A phenylalanine on a strand, flanked by aliphatic side chains, sat at the heart of the binding site on the target, a DUF370 domain-containing protein from Bacillota.

Target sequence: MYIHLGGNVVVPDKDIIAIFDISVVTTSDATVQFLKISEEEGFVVRISDEKPKSFIITERDKKSIIYMSPISTFTLIKRTQKIEE

Starting nanobody: AVQLQASGGGFVQPGGSLRLSCAASGFTSSRANYGWFRQAPGKEREFVSAIMGRLDITYYADSVKGRFTISRDNSKNTVYLQMNSLRAEDTATYYCARFRYFGLGGGGPDFGYDVWGQGTQVTVSS

The predicted pose of the binder on its target:
Amino acid sequence: MYIHLGGNVVVPDKDIIAIFDISVVTTSDATVQFLKISEEEGFVVRISDEKPKSFIITERDKKSIIYMSPISTFTLIKRTQKIEE
Amino acid sequence: AVQLQASGGGFVQPGGSLRLSCAASGFTSSRANYGWFRQAPGKEREFVSAIMGRLDITYYADSVKGRFTISRDNSKNTVYLQMNSLRAEDTATYYCARFRYFGLGGGGPDFGYDVWGQGTQVTVSS
């Protein structure tokens, strides 16, 4: 099952570990630390030139990728919750 | 199947410390997301802390930030919650849980698929 993150970007649902509102970047020490680590170890992928509303942390083959998405966290969480096992 | 066993609760005086443990079995990946929740009598269960992914990304409820530390030891398949500077309002049954993903939007933390462990009692009293 794949989740559409915006633009032409889809990811396997099993790869998604966290979905944050972009505002969390400014309000959480844990999030600031995570972004620093991700800059050092993985990629930040900007899905669109629009101002991002969310970022999505994925893990695949022991690598982390952060997608910056113009789609709200509310919408992305609902897409993820619609996945049946 | 994933199974979770929380332990380490007890009686402690205000200002004291406890460390809770959550032993996990039946999973094969360090990618798992775990959290601690608590429930006092007559109250709704509330989120305490989460640790996520292979990079141990952490998040804390405002009520415990700076006092509680979540961590994990993958060699022991165990998640810990170090609780310092305990207060009477920390009295609750503490639960650990596994979830598929952690979401944080305008309405607070949200979680995917849940697996819950048995609770352990923490009592903070003079």

The binder's Met52, Phe102 and Leu104 surrounded that residue, target Phe20, while its CDR3 backbone hydrogen-bonded to target Ile17, Ile19 and Asp21. Each round made swaps in the parent, the best design so far. All structures and outcomes were computational estimates, and none was measured.

## Round 1

L104K and G105R altered CDR3, where the leucine lay against target Phe20 and Val24 and the glycine grazed Asp21 and Thr73. The pair was predicted to reduce affinity. No reliable pose emerged, perhaps because positive charge suited this greasy patch poorly.

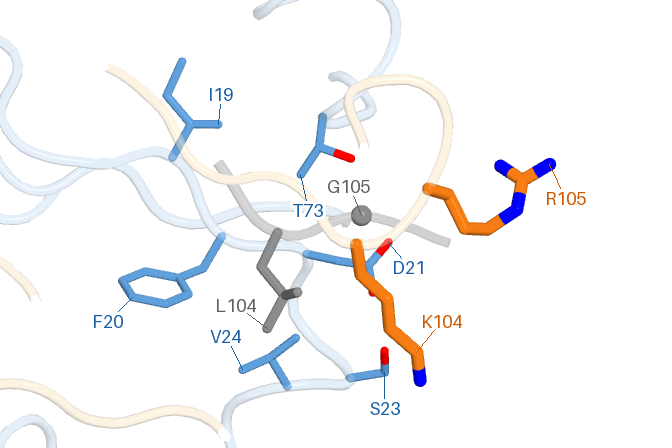
L104K and G105R near target Phe20, Asp21 and Val24, with old side chains gray, new ones orange and target residues blue. These views use one predicted model apiece and draw its polar contacts as dashes; some don't hold up in repeat predictions, and the text doesn't count them.

## Round 2

I57L changed a CDR2 residue touching target Phe34 and Ile57; G103I replaced a CDR3 glycine skimming target Ile19 and Ile77. The variant was predicted to bind better and became the parent. Binder Leu57 additionally reached target Phe20, and Ile103 packed against target Ile19 and Ile77. Either swap may have buried more nonpolar surface.

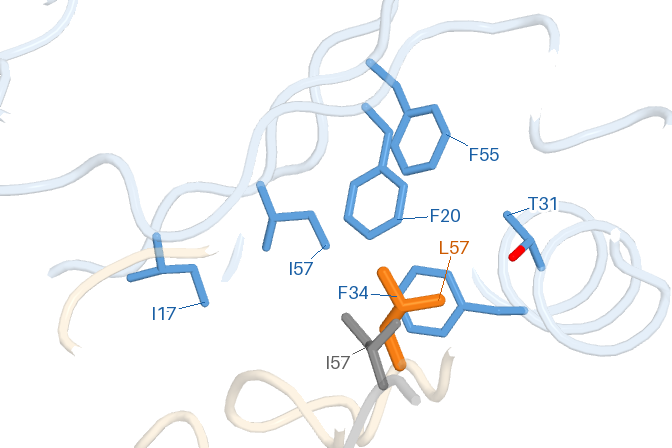
I57L among target Phe20, Phe34 and Ile57.

## Round 3

N33Q and R100G replaced residues hydrogen-bonded to the target backbone, and L55Q a leucine against target Phe34, Phe43 and Ser64. They left a far weaker predicted binder. Its placement was uncertain, plausibly through disrupted hydrogen bonds or an amide among aromatic rings.

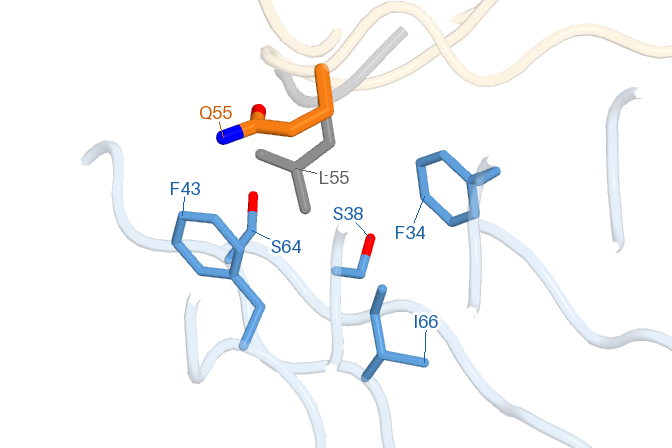
L55Q overlaid on the parent's pose, near target Phe34 and Phe43.

## Round 4

L57Q and L104V changed two leucines contacting target Phe20. The computed effect was strongly affinity-reducing. No dependable pose formed; added polarity or shorter reach may have uncovered the ring.

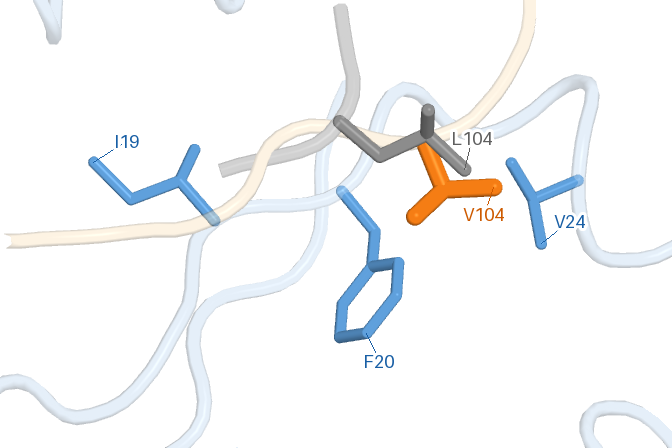
L104V beside target Phe20 and Val24.

## Round 5

Y101L, F102Y and L104P altered the CDR3 stretch running along target Ile17 to Asp21. The variant bound worse in the prediction. It could not be placed confidently, possibly because proline lacks the amide hydrogen used in strand pairing.

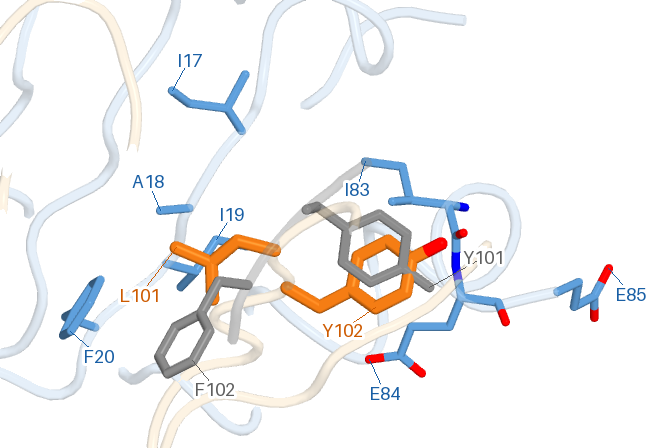
Y101L and F102Y overlaid on the parent's pose, near target Ile17 and Phe20.

## Round 6

L57S replaced a contact with target Phe20, Phe34 and Ile57, and I103F one with target Ile19 and Ile77. The modelled binder came out much weaker. Its pose was unresolved; serine may have left a cavity, or phenylalanine crowded its neighbours.

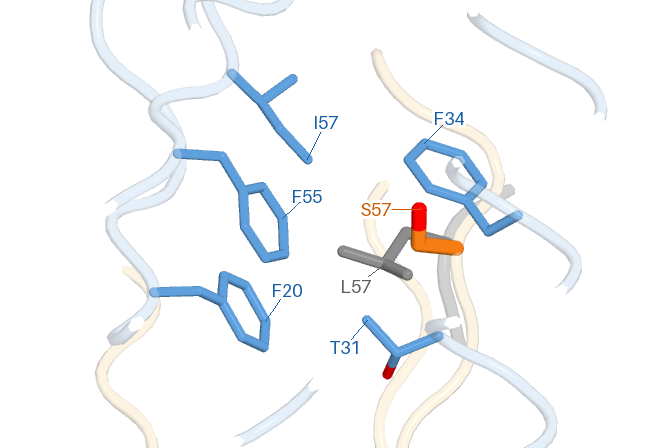
L57S overlaid on the parent's pose, near target Phe20 and Phe34.

## Round 7

R31L and R54I removed arginines that respectively grazed and packed against target Glu59, while L104K revisited the leucine on target Phe20. Together they were predicted to cut affinity sharply. No convincing pose remained, perhaps reflecting lost charge complementarity or a buried lysine.

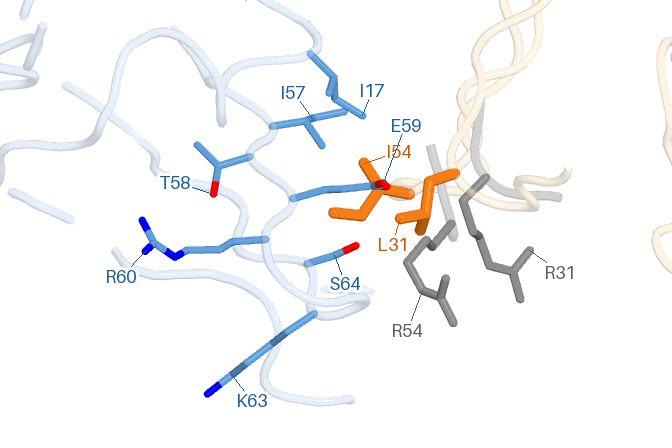
R54I and R31L overlaid on the parent's pose, near target Glu59.

## Round 8

D56G changed a residue without steady contacts, Y101L one resting on target Ile17, and G105A one brushing target Asp21 and Thr73. The variant was predicted to bind better and was carried forward. Binder Leu101 spanned target Ile16, Ile17 and Ala18, while the other two touched only lightly. Leucine may have fitted the strand better, though its effect was not isolated.

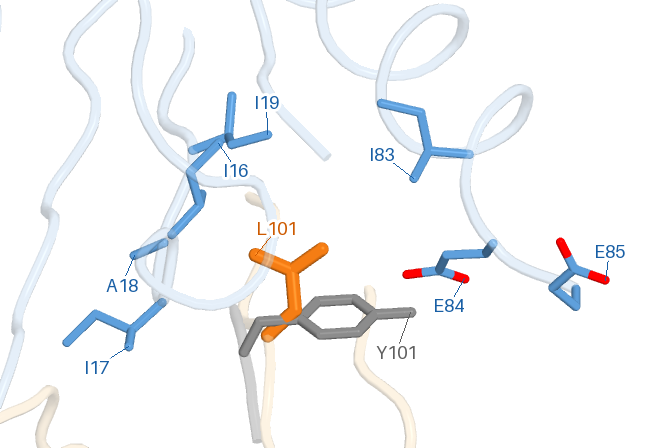
Y101L beside target Ile16, Ile17 and Ala18.

## Round 9

N33M replaced the CDR1 asparagine bonded to target Ile17's backbone, L57F the leucine among target Phe20, Phe34 and Phe55, and G106D a glycine grazing target Val24. They left a weaker predicted binder. Methionine traded the hydrogen bond for packing, and the new phenylalanine missed target Phe55; either loss could have mattered.

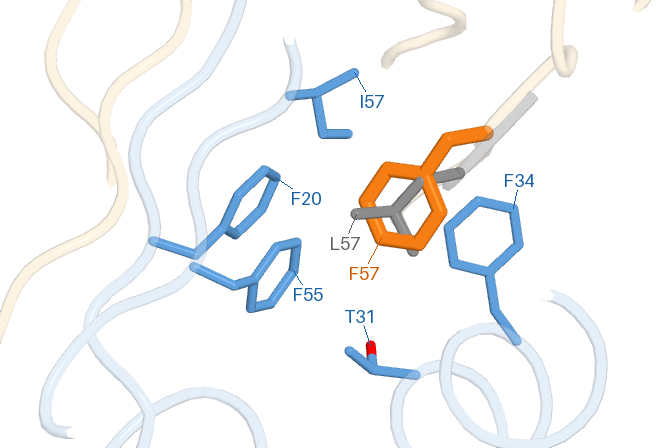
L57F among target Phe20, Phe34 and Phe55.

## Round 10

R31W replaced an arginine contacting target Lys14 and Glu59; A32L and G106F changed residues skimming target Glu59 and Val24, respectively. The set was computed to be roughly affinity-neutral, and the parent stayed. Tryptophan settled on target Ile17, perhaps offsetting the arginine's lost contacts, while the others contacted little.

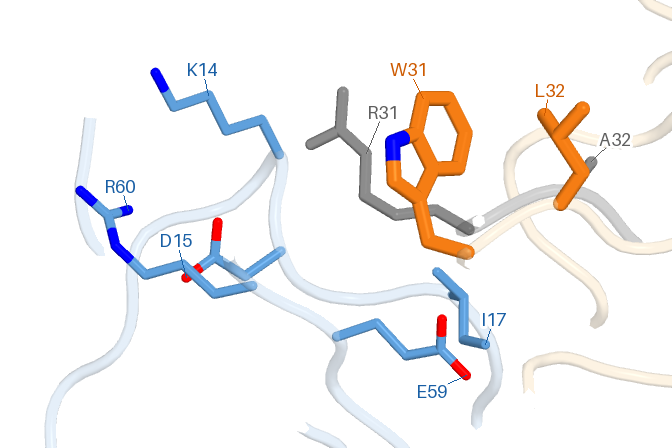
R31W and A32L near target Lys14, Ile17 and Glu59.

## Round 11

N33R altered the hydrogen-bond partner of target Ile17, and L104F the leucine on target Phe20 and Val24. The variant was expected to bind worse. Arginine bonded to target Ile16's backbone instead, phenylalanine kept the leucine's contacts, and binder Leu57 lost target Phe55. The extra bulk may have disturbed the fit.

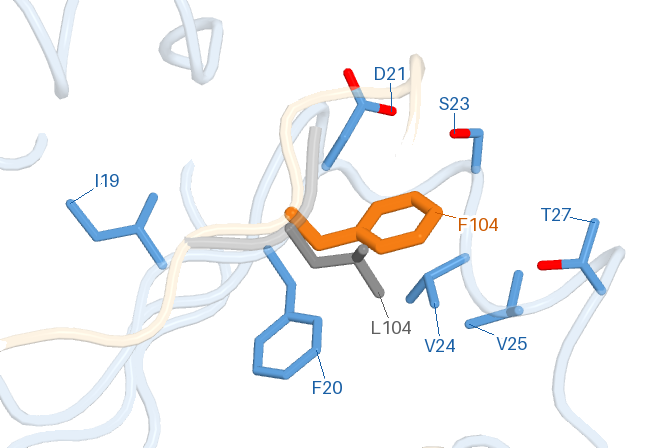
L104F beside target Phe20 and Val24.

## Round 12

S29F changed a serine without steady contacts, R31T the arginine at target Lys14 and Glu59, and L55G the leucine against target Phe34, Phe43, Ser64 and Ile66. They left the modelled binder far weaker. No trustworthy pose appeared. As in round 3, losing binder Leu55's hydrophobic packing was a plausible cause.

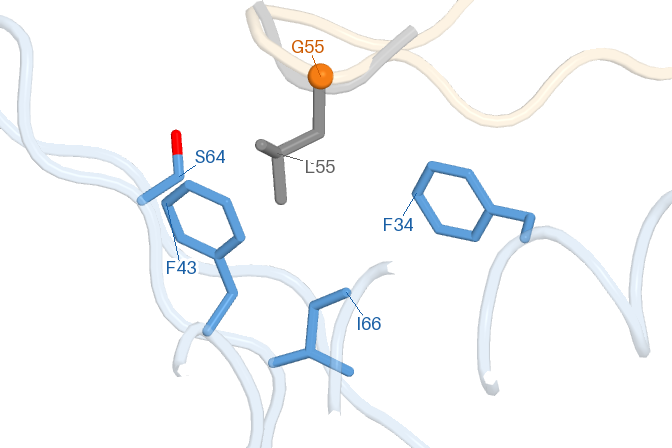
L55G overlaid on the parent's pose, near target Phe34, Phe43 and Ile66.

## Round 13

N33F replaced the asparagine bonded to target Ile17, and R54Q the arginine along target Glu59 and Lys62. The prediction was strongly affinity-reducing. The pose became uncertain, possibly because phenylalanine's ring could not supply that hydrogen bond or glutamine lacked arginine's charge.

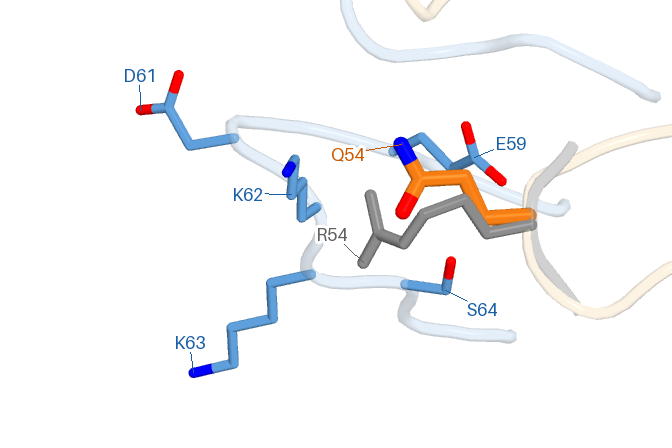
R54Q near target Glu59 and Lys62.

## Round 14

R31S shortened the arginine at target Lys14 and Glu59, M52L changed a contact with target Phe20, and F111I a residue with no steady partner. The variant bound better in the prediction and became the parent. Leucine stayed on target Phe20, serine touched only lightly, and isoleucine found no partner. These contacts did not explain the gain.

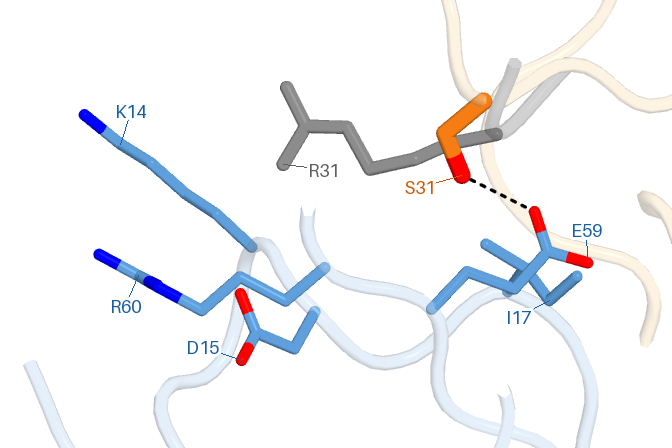
R31S near target Lys14, Ile17 and Glu59.

## Round 15

S31N and G53L enlarged residues brushing target Ile17 and Glu59; L101V shortened the leucine spanning target Ile16 to Ile19. They left a much weaker predicted binder. The pose shifted: valine held only target Ile16, binder Asn33 lost its hydrogen bond, and Leu52 left target Phe20. Despite a new salt bridge from binder Arg54 to target Glu59, bulk in the glycine's place may have unseated the loops.

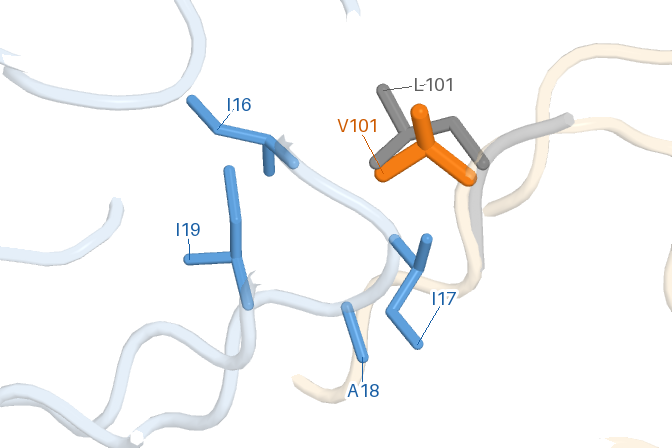
L101V beside target Ile16 through Ile19.

## Round 16

I103Y changed the residue on target Ile77, and D110G an aspartate by then lacking steady contacts. The pair was predicted to enhance affinity and was kept. Tyrosine still met target Ile77, and binder Arg100 gained packing on target Lys14, although binder Leu101 lost target Ile16 through Ala18. A broader ring or a freer loop might have helped.

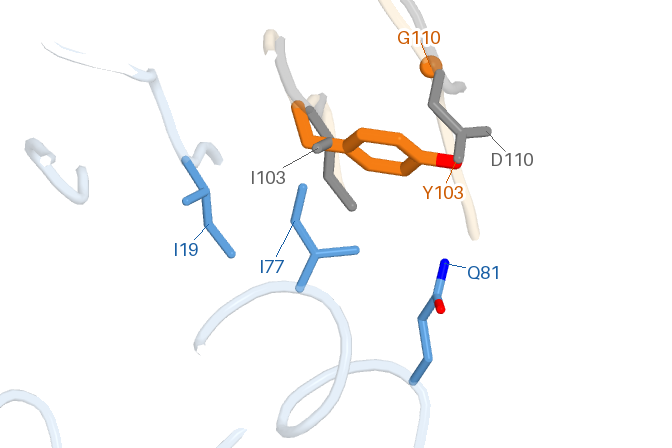
I103Y and D110G near target Ile77 and Gln81.

## Round 17

L52I altered the leucine on target Phe20, Y103I the tyrosine on target Ile77, and G112S a glycine without steady contacts. The variant was modelled to bind worse. Binder Ile103 retained target Ile77, but Ile52 merely grazed target Phe20, suggesting that branching near the backbone fitted poorly there.

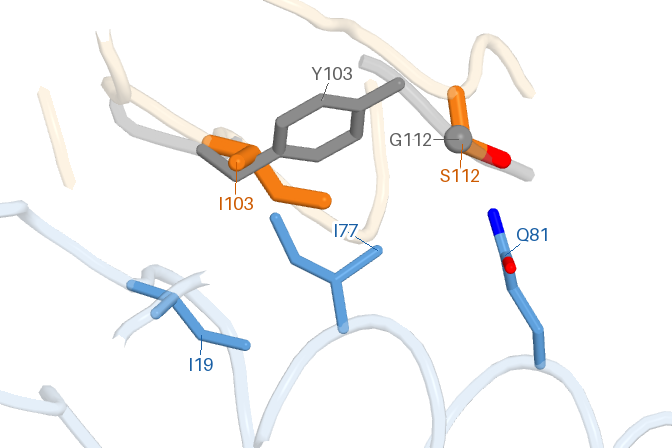
Y103I and G112S with target Ile19, Ile77 and Gln81.

## Round 18

Y103I again replaced the tyrosine on target Ile77, now with L104V at the leucine on target Phe20 and Val24. They left a weaker predicted binder. Valine preserved the backbone pairing but lost target Val24. Shorter reach may have hurt, as may losing tyrosine, a change shared with round 17.

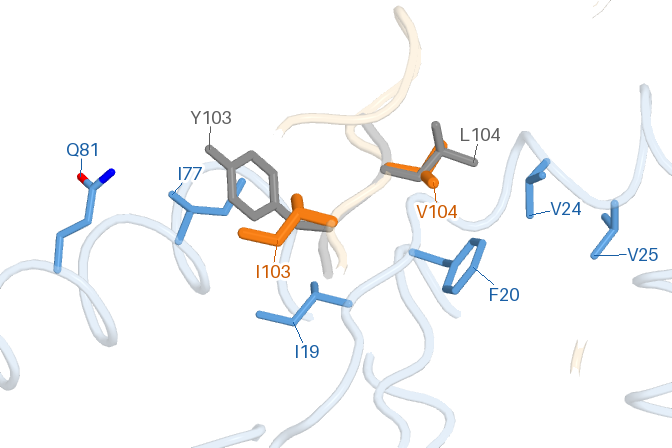
L104V and Y103I near target Phe20, Val24 and Ile77.

## What the predictions favored

The best design came from round 16 and was predicted to bind far better than the start, with a confidently modelled interface. It carried R31S, M52L, D56G, I57L, Y101L, G103Y, G105A, D110G and F111I.

Final sequence: AVQLQASGGGFVQPGGSLRLSCAASGFTSSSANYGWFRQAPGKEREFVSAILGRLGLTYYADSVKGRFTISRDNSKNTVYLQMNSLRAEDTATYYCARFRLFYLAGGGPGIGYDVWGQGTQVTVSS

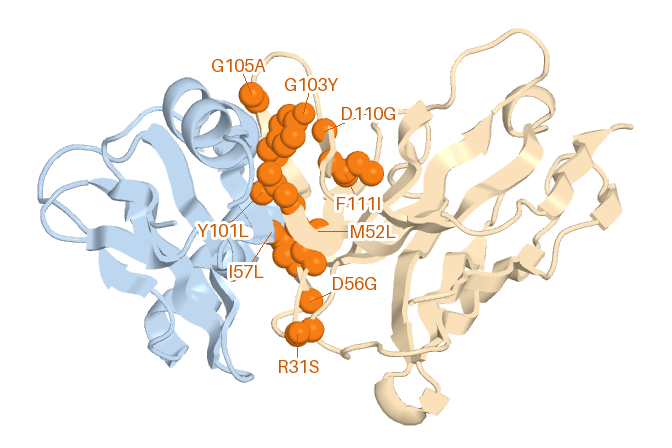
The final complex, with the target pale blue, the binder pale orange and side chains differing from the start as orange spheres.

The predictions favored a binder whose Phe102 and Leu104 paired backbones with target Ile17, Ile19 and Asp21. Around that pairing, they favored leucines at binder positions 52, 57 and 104 on target Phe20, at 55 against target Phe34 and Phe43, and at 101 along the strand, with Tyr103 on target Ile77. Binder Asn33, Arg54 and Arg100 supplied hydrogen bonds.

Because swaps always came in groups, these individual preferences remained inferences. The changes to avoid appeared to be polar or tiny residues at binder positions 55 and 57, charge, proline or altered size at 104, bulk at 53, and replacement of Asn33 or Arg54.